# Reshaping a nanobody against the bacterial UPF0102 protein ENI92_00230

The starting design was a 117-residue nanobody, modelled with all three CDR loops against the strands and neighbouring helix and loops of the bacterial UPF0102 protein ENI92_00230.

Target: MEHRRPGGRPGGPPETEVKDPRRDIGKRGERLAERYLKRRGLRTVERNLRRRSGEIDLLMQDGEELVVVEVRTLTREGGIDASHRIPSGMRRHVARVARELLAGLDDPPPPVRFDVCIVLLEPKPRVTHIPDAFRVDKL

Starting nanobody: QVQLVESGGGLVQPGGSLRLSCAASRSTSIILIMGWYRQAPGKERESVASHGIFGLIEYADSVKGRFTISRDNAKNTVYLQMNSLKPEDTAVYYCTTFLLGYTEDSWGQGTQVTVSS

This is the structural model for those sequences.
Amino acid sequence: MEHRRPGGRPGGPPETEVKDPRRDIGKRGERLAERYLKRRGLRTVERNLRRRSGEIDLLMQDGEELVVVEVRTLTREGGIDASHRIPSGMRRHVARVARELLAGLDDPPPPVRFDVCIVLLEPKPRVTHIPDAFRVDKL
Amino acid sequence: QVQLVESGGGLVQPGGSLRLSCAASRSTSIILIMGWYRQAPGKERESVASHGIFGLIEYADSVKGRFTISRDNAKNTVYLQMNSLKPEDTAVYYCTTFLLGYTEDSWGQGTQVTVSS
């Protein structure tokens, strides 16, 4: 019997209807970062906020500042090392989203801070919080 | 910080509906979050629902699917539509607001909701 069985198509397309595992990993990282920051006194204002210009992972409040938090999740130490460098495109992307949000608020807009959280999932979850990780001019 | 005016409580039979309203005025800062807590006799206060300024909505598990929170930013007003009410929903319901620059929520005086046959 040399032909493939209908129920067992090993050469068929991969399980592409299965959701991207990196999306699930990213969502777990975001929840861990949020919990970590809440224990440090920040309050969640929005999650996965989508706008025409893009999206941000977390919007939080810390005192008089709004805090945009970008979360970078690593499955294990030695994965993609985003913690060393913040891509310049990320700064511009985050700035565009922040400007869009602030346009609907009071004049003058409240101060905005940009933080990064690095979440390492294995061997056990660890959150590294980098407050004020970069500046965006002319918000 | 902010003045809160609540309305809409009352007595209703099981399976009934009520709509709570809370209007905020004279706020000294941006109202980041508006929401509702409740406290039943002999129990601790618990969060019921919250609505962030940019649209984040959260519900307690016990009310999800039965209660709907909405927010009118132009009127600085939050609403809680409570459907399919049960005796265990009986509580004093408090409007809450969280303002940028503050560490504590502001609270209304509360309105009684009683679900009884």
């Amino acid at each position: 019997m040399e032909h493939r069985r209908p129920g067992g198509r090993p050469g068929g397309p991969p399980e592409t209807e299965v959701k991207d595992p990196r999306r699930d990993i990213g969502k777990r990282g975001e929840r861990l970062a949020e919990r970590y920051l809440k224990r440090r006194g920040l309050r969640t204002v929005e999650r996965n906020l989508r706008r025409r210009s893009g999206e941000i992972d977390l919007l939080m409040q810390d005192g008089e500042e709004l805090v945009v938090v970008e979360v970078r999740t690593l499955t294990r130490e030695g994965g993609i090392d985003a913690s060393h460098r913040i891509p310049s495109g990320m700064r511009r992307h985050v700035a565009r989203v922040a400007r869009e949000l602030l346009a609907g608020l009071d004049d003058p807009p409240p101060p905005v801070r940009f933080d990064v959280c690095i979440v390492l999932l294995e061997p056990k979850p660890r959150v590294t919080h980098i407050p004020d990780a970069f500046r965006v001019d002319k918000l | 910080q902010v003045q809160l005016v609540e309305s809409g409580g009352g007595l209703v039979q099981p399976g009934g509906s009520l709509r709570l309203s809370c209007a905020a005025s004279r706020s000294t800062s941006i109202i980041l979050i508006m929401g509702w807590y409740r406290q039943a006799p002999g129990k601790e206060r618990e969060s019921v629902a919250s609505h962030g300024i940019f649209g984040l909505i959260e519900y307690a598990d016990s009310v999800k699917g039965r209660f709907t929170i909405s927010r009118d930013n132009a009127k600085n007003t939050v609403y809680l539509q409570m459907n399919s009410l049960k005796p265990e929903d009986t509580a004093v319901y408090y409007c809450t607001t969280f303002l940028l620059g503050y560490t504590e929520d502001s609270w209304g005086q509360g309105t009684q909701v009683t679900v009884s046959s």

Residues are numbered sequentially along each chain, without an antibody numbering scheme. Every structure and change in binding described here came from computational prediction, not measurement.

CDR1 and CDR2 laid hydrophobic side chains over the target's Val45, Leu59, Leu66, Leu101, Leu105 and Pro110, and the CDR2 backbone hydrogen-bonded to its Glu46. The target's Arg43 and Arg47 formed salt bridges with the nanobody's Asp105 and Glu58, respectively.

## The Arg47 edge and the CDR3 contacts

The first round changed the nanobody's glutamate 58, the partner of target Arg47, to tyrosine. The predicted interaction suffered badly, and no reliable pose emerged. Tyrosine cannot supply the negative charge, so the lost salt bridge was the likely cause.

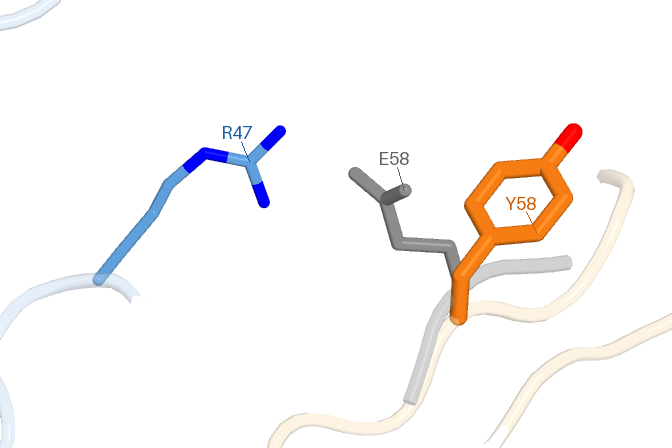
Glutamate 58 to tyrosine beside Arg47, with the old side chain gray, the new one orange and target residues blue. Throughout, dashed lines are the polar contacts of just the one model drawn; the text counts only contacts that most of the models share.

In CDR3, leucine 100, which rested on the target's Gln61, Glu64 and Pro110, became tryptophan. This was likely a major setback. The complex could not be modelled convincingly, perhaps because the rigid double ring was too bulky for that spot in the starting pose.

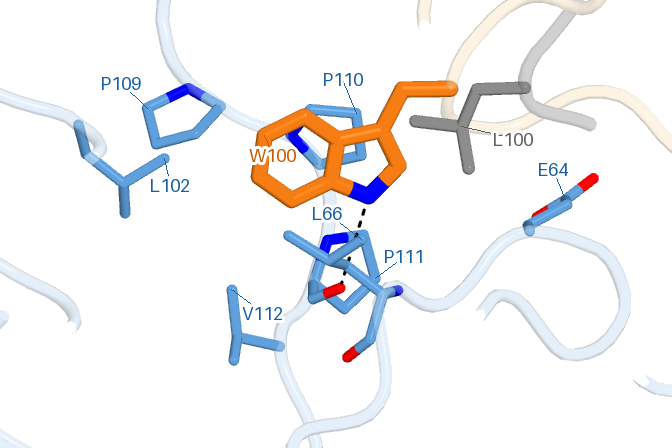
Leucine 100 to tryptophan, with target Glu64, Leu66, Leu102 and Pro109 to Val112.

Nearby, the nanobody's phenylalanine 98, lying against target Arg43 and Gln61, was changed to isoleucine. Predicted affinity stayed about level with the best design so far. Isoleucine kept only the Arg43 contact, while the nanobody's Leu99 gained a backbone hydrogen bond to Gln61. The ring seemed dispensable, but the mutation was not kept.

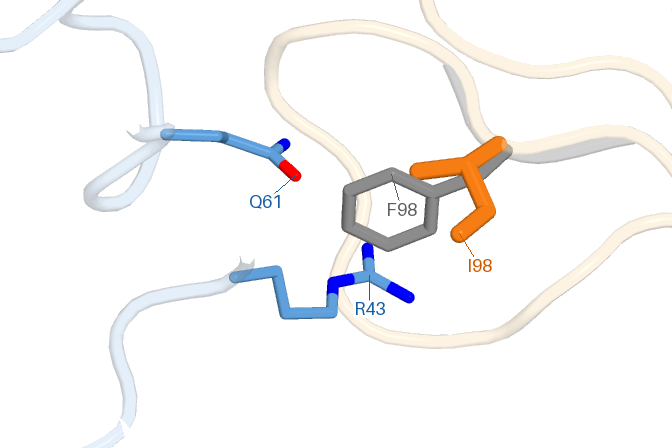
Phenylalanine 98 to isoleucine, with target Arg43 and Gln61.

## CDR1 and CDR2 around Val45 and Glu46

Leucine 32 of CDR1, packed against the target's Val45, Gln61 and Leu66, was mutated to glutamate. This was expected to weaken binding sharply, and it gave no trustworthy pose. Pressing a carboxylate onto a largely nonpolar patch probably cost it water without offering a countercharge.

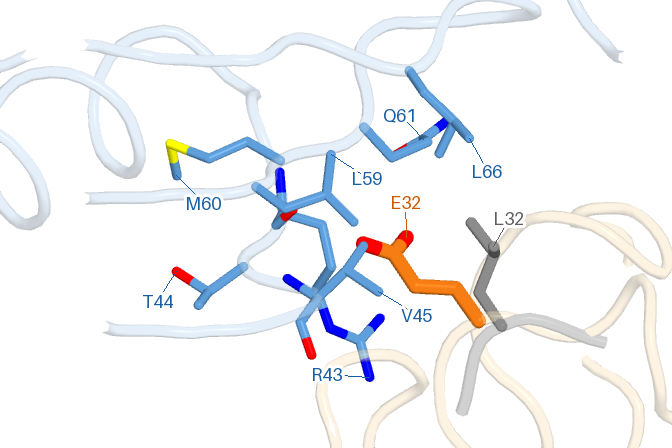
Leucine 32 to glutamate, laid onto the earlier pose, with target residues including Val45, Gln61 and Leu66.

Phenylalanine 54 of CDR2 went to lysine. Its ring had touched the target's Glu46, Leu59, Leu101 and Leu105, and its backbone had bonded to Glu46. The swap left a much weaker predicted binder with no settled placement. Although lysine might pair with Glu46, the leucine cluster apparently needed a broad hydrophobic partner.

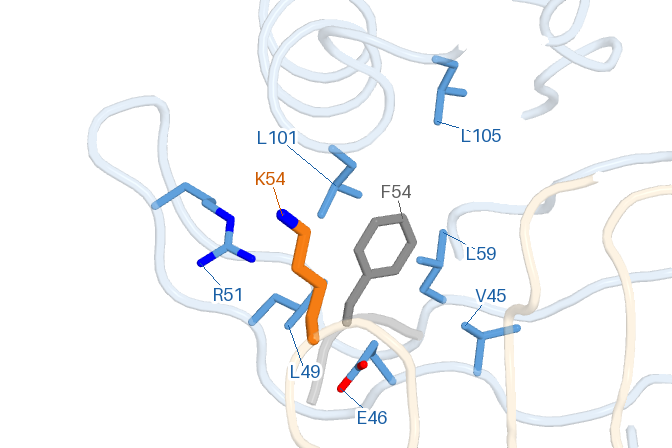
Phenylalanine 54 to lysine, with target residues including Glu46, Leu59, Leu101 and Leu105.

The next round combined isoleucine 53 to glycine with leucine 100 to phenylalanine. The isoleucine had touched target Leu105, and the leucine Gln61, Glu64 and Pro110. The model indicated a greatly weakened interface and could not place the nanobody with confidence. Glycine removes packing and loosens a loop, while phenylalanine may have crowded its site as tryptophan seemed to; either could have been responsible.

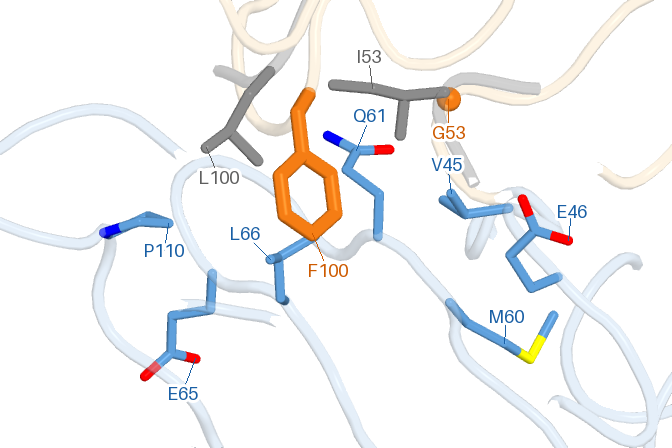
Isoleucine 53 to glycine and leucine 100 to phenylalanine, laid onto the earlier pose, with target residues including Val45, Leu66 and Pro110.

The nanobody's leucine 56, which met target Glu46 through packing and a backbone hydrogen bond, became arginine. The predicted interaction was essentially unaffected. Arginine still lay against Glu46 but formed no salt bridge, and the backbone bonds from positions 55 and 56 disappeared. Phe54 reached the target's Leu49 and Arg51, possibly compensating.

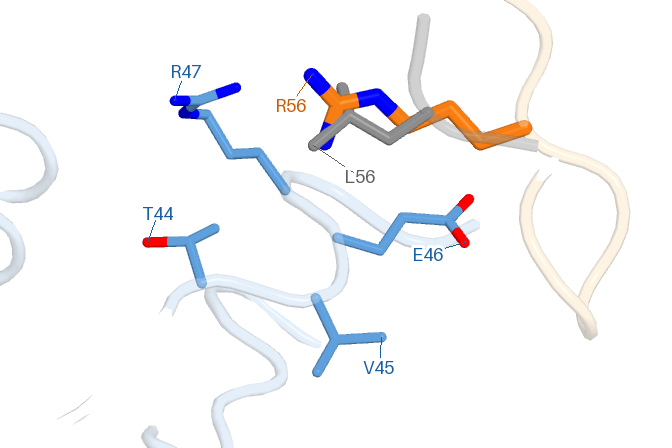
Leucine 56 to arginine, with target Thr44, Val45, Glu46 and Arg47.

Then came isoleucine 33 to glutamate together with leucine 56 to asparagine, at nanobody positions that had touched target Arg43 and Glu46, respectively. The pair was likely a wash. The pose shifted, Glu33 found no lasting partner, and Asn56 stayed against Glu46, while Phe54 traded its Glu46 contacts for a backbone bond to Arg51. Position 56 again seemed tolerant of a polar side chain.

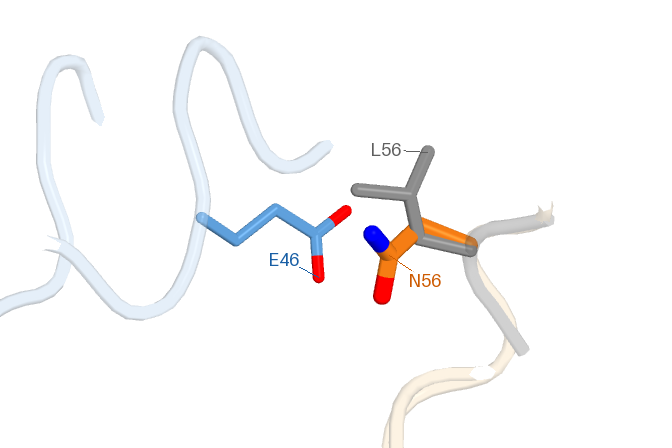
Leucine 56 to asparagine beside target Glu46, with the old binder laid onto the new pose.

Another round paired isoleucine 53 to leucine with glutamate 58 to glycine, altering the CDR2 residues that contacted target Leu105 and Arg47. Against the best design so far, still the original, predicted affinity fell steeply, and the placement became uncertain. Losing the salt bridge would fit the tyrosine result, although the change at 53 could not be excluded.

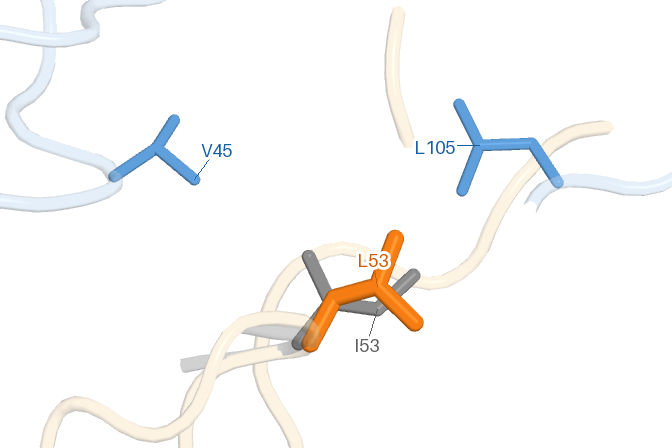
Isoleucine 53 to leucine, with target Val45 and Leu105.

## CDR3 and the neighbouring loop contacts

Threonine 103 in CDR3, which had no persistent contact with the target, was changed to proline. This was expected to improve binding, and it was carried forward. Proline made no lasting contact either, but the other loops resettled. Ile33 gained the target's Val45 and Gln61, Phe54 moved from Glu46 to Val45, and Leu32 let go of Val45. Proline restricts the backbone, so it may have acted indirectly by shaping CDR3.

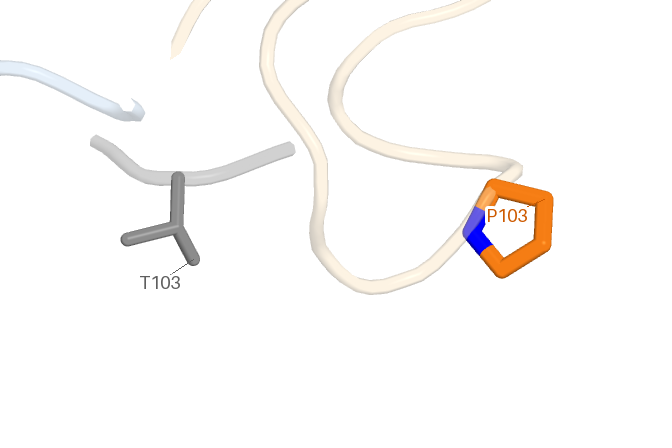
Threonine 103 to proline, with the old binder laid onto the new pose and no target residue close enough to draw.

On that background, glycine 52 to serine was combined with leucine 100 to arginine. The glycine had only grazed target Val45, and the leucine no longer made steady contact. The swap produced a stronger predicted binder, and both mutations were kept. Ser52 packed against Val45 and hydrogen-bonded to its backbone, while Arg100 brushed the target's Gly41 and Gly63. The nanobody's Ile53 left Leu105, and Leu56 left Glu46. The serine's bond offered a plausible explanation, but neither mutation was tested alone.

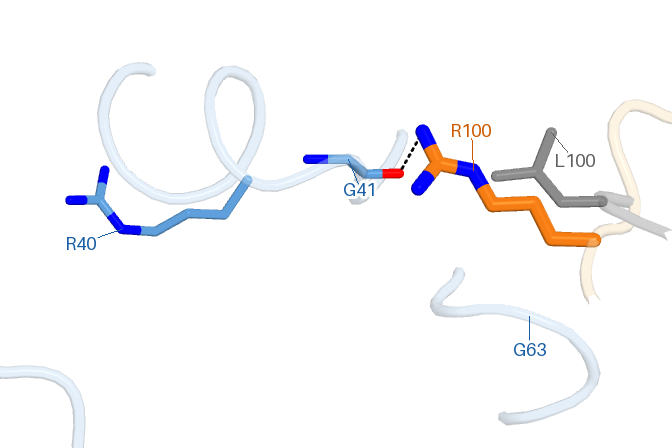
Leucine 100 to arginine, with target Arg40, Gly41 and Gly63.

Next, leucine 32 became valine and phenylalanine 98 became glutamine. The leucine had been touching target Gln61 and Leu66, and the phenylalanine had packed against Arg43 with a backbone bond to Gln61. The modelled interface weakened greatly. Val32 kept its partners and added Val45 and Pro110, whereas Gln98 lost both of its own and touched Gly63 instead. That cast suspicion on the glutamine, though the shorter valine might also have fitted less snugly.

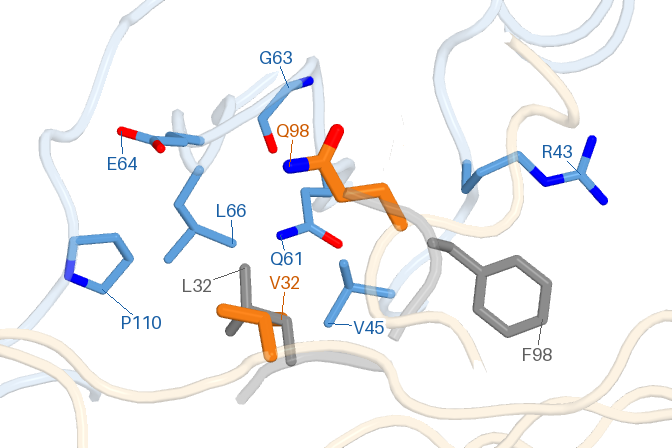
Leucine 32 to valine and phenylalanine 98 to glutamine, with target residues including Arg43, Gln61, Gly63 and Leu66.

The nanobody's arginine 100, in glancing contact with target Gly41 and Gly63, was mutated to methionine. The predicted interaction suffered. Methionine held no steady contact, and in CDR1 Ile30 lost its backbone bond to target Pro108. Arginine may suit this exposed position better, but such light contacts did not really explain the loss.

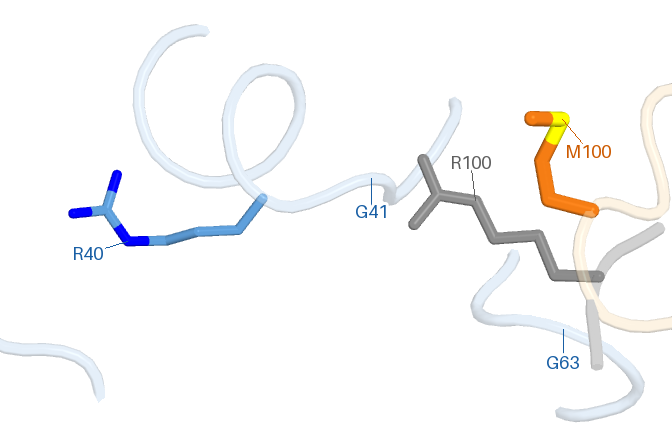
Arginine 100 to methionine, with target Arg40, Gly41 and Gly63.

## CDR1 and the Asp107 to Pro110 loop

Arginine 26 of CDR1, which had no regular partner on the target, became tyrosine. This was likely neutral, and it was not retained. Tyrosine also stayed clear, suggesting that the position lay outside the working interface.

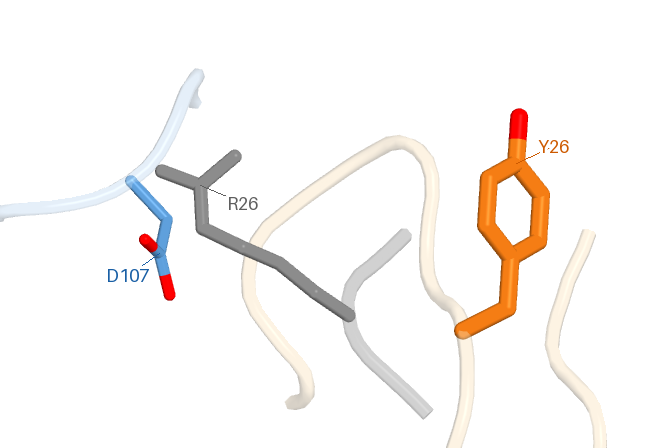
Arginine 26 to tyrosine, with target Asp107.

The nanobody's isoleucine 30 was changed to threonine. It had packed against the target's Leu105, Asp107 and Pro110 and shared a backbone hydrogen bond with Pro108. The variant gained predicted affinity over the best design so far and was kept. Thr30 retained the Leu105 contact and the backbone bond, and added hydrogen bonds to the backbone of Asp107 and Pro108, while Leu32 picked up Pro110. Threonine is branched like isoleucine, and its hydroxyl probably satisfied exposed backbone groups in this proline-rich loop.

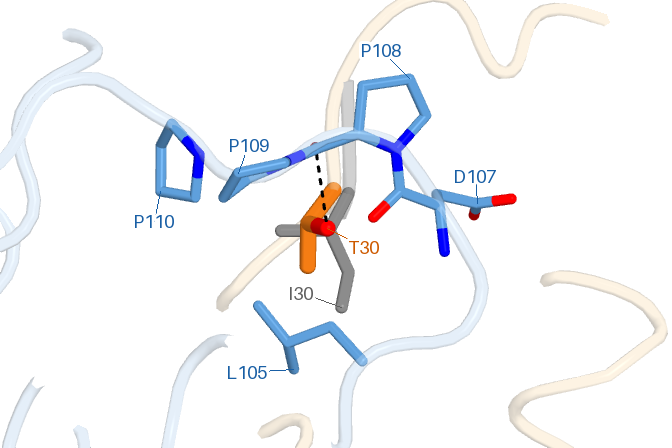
Isoleucine 30 to threonine, with target Leu105 and Asp107 to Pro110.

## What the target favors

The best design overall carried isoleucine 30 to threonine, glycine 52 to serine, leucine 100 to arginine and threonine 103 to proline. It was predicted to bind far better than the start, with a confidently modelled interface.

Final nanobody: QVQLVESGGGLVQPGGSLRLSCAASRSTSTILIMGWYRQAPGKERESVASHSIFGLIEYADSVKGRFTISRDNAKNTVYLQMNSLKPEDTAVYYCTTFLRGYPEDSWGQGTQVTVSS

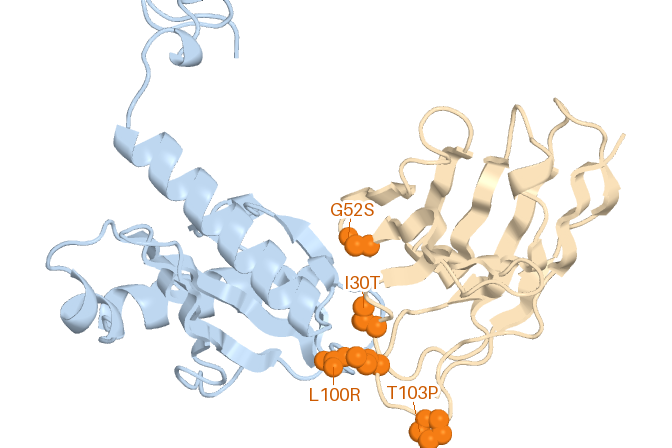
The final complex, with the target pale blue, the nanobody pale orange and the side chains that differ from the start as orange spheres.

The predictions favored a hydrophobic centre: nanobody Phe54 against target Val45, Leu59, Leu101 and Leu105, Leu32 against Leu66 and Pro110, and phenylalanine or isoleucine at 98 against Arg43. Around it, they favored small hydroxyl side chains that reach target backbone, namely Thr30 and probably Ser52. They also favored an acid at 58, which in the final model paired with the target's Lys38 and Arg47 despite the nearby Glu34. In CDR3, proline was preferred to threonine at 103, and arginine to methionine at 100.

Nanobody positions 26 and 56 appeared permissive. The predictions argued against glutamate at 32, lysine at 54, removing the acid at 58, large rings at 100 in the starting pose, and valine 32 combined with glutamine 98.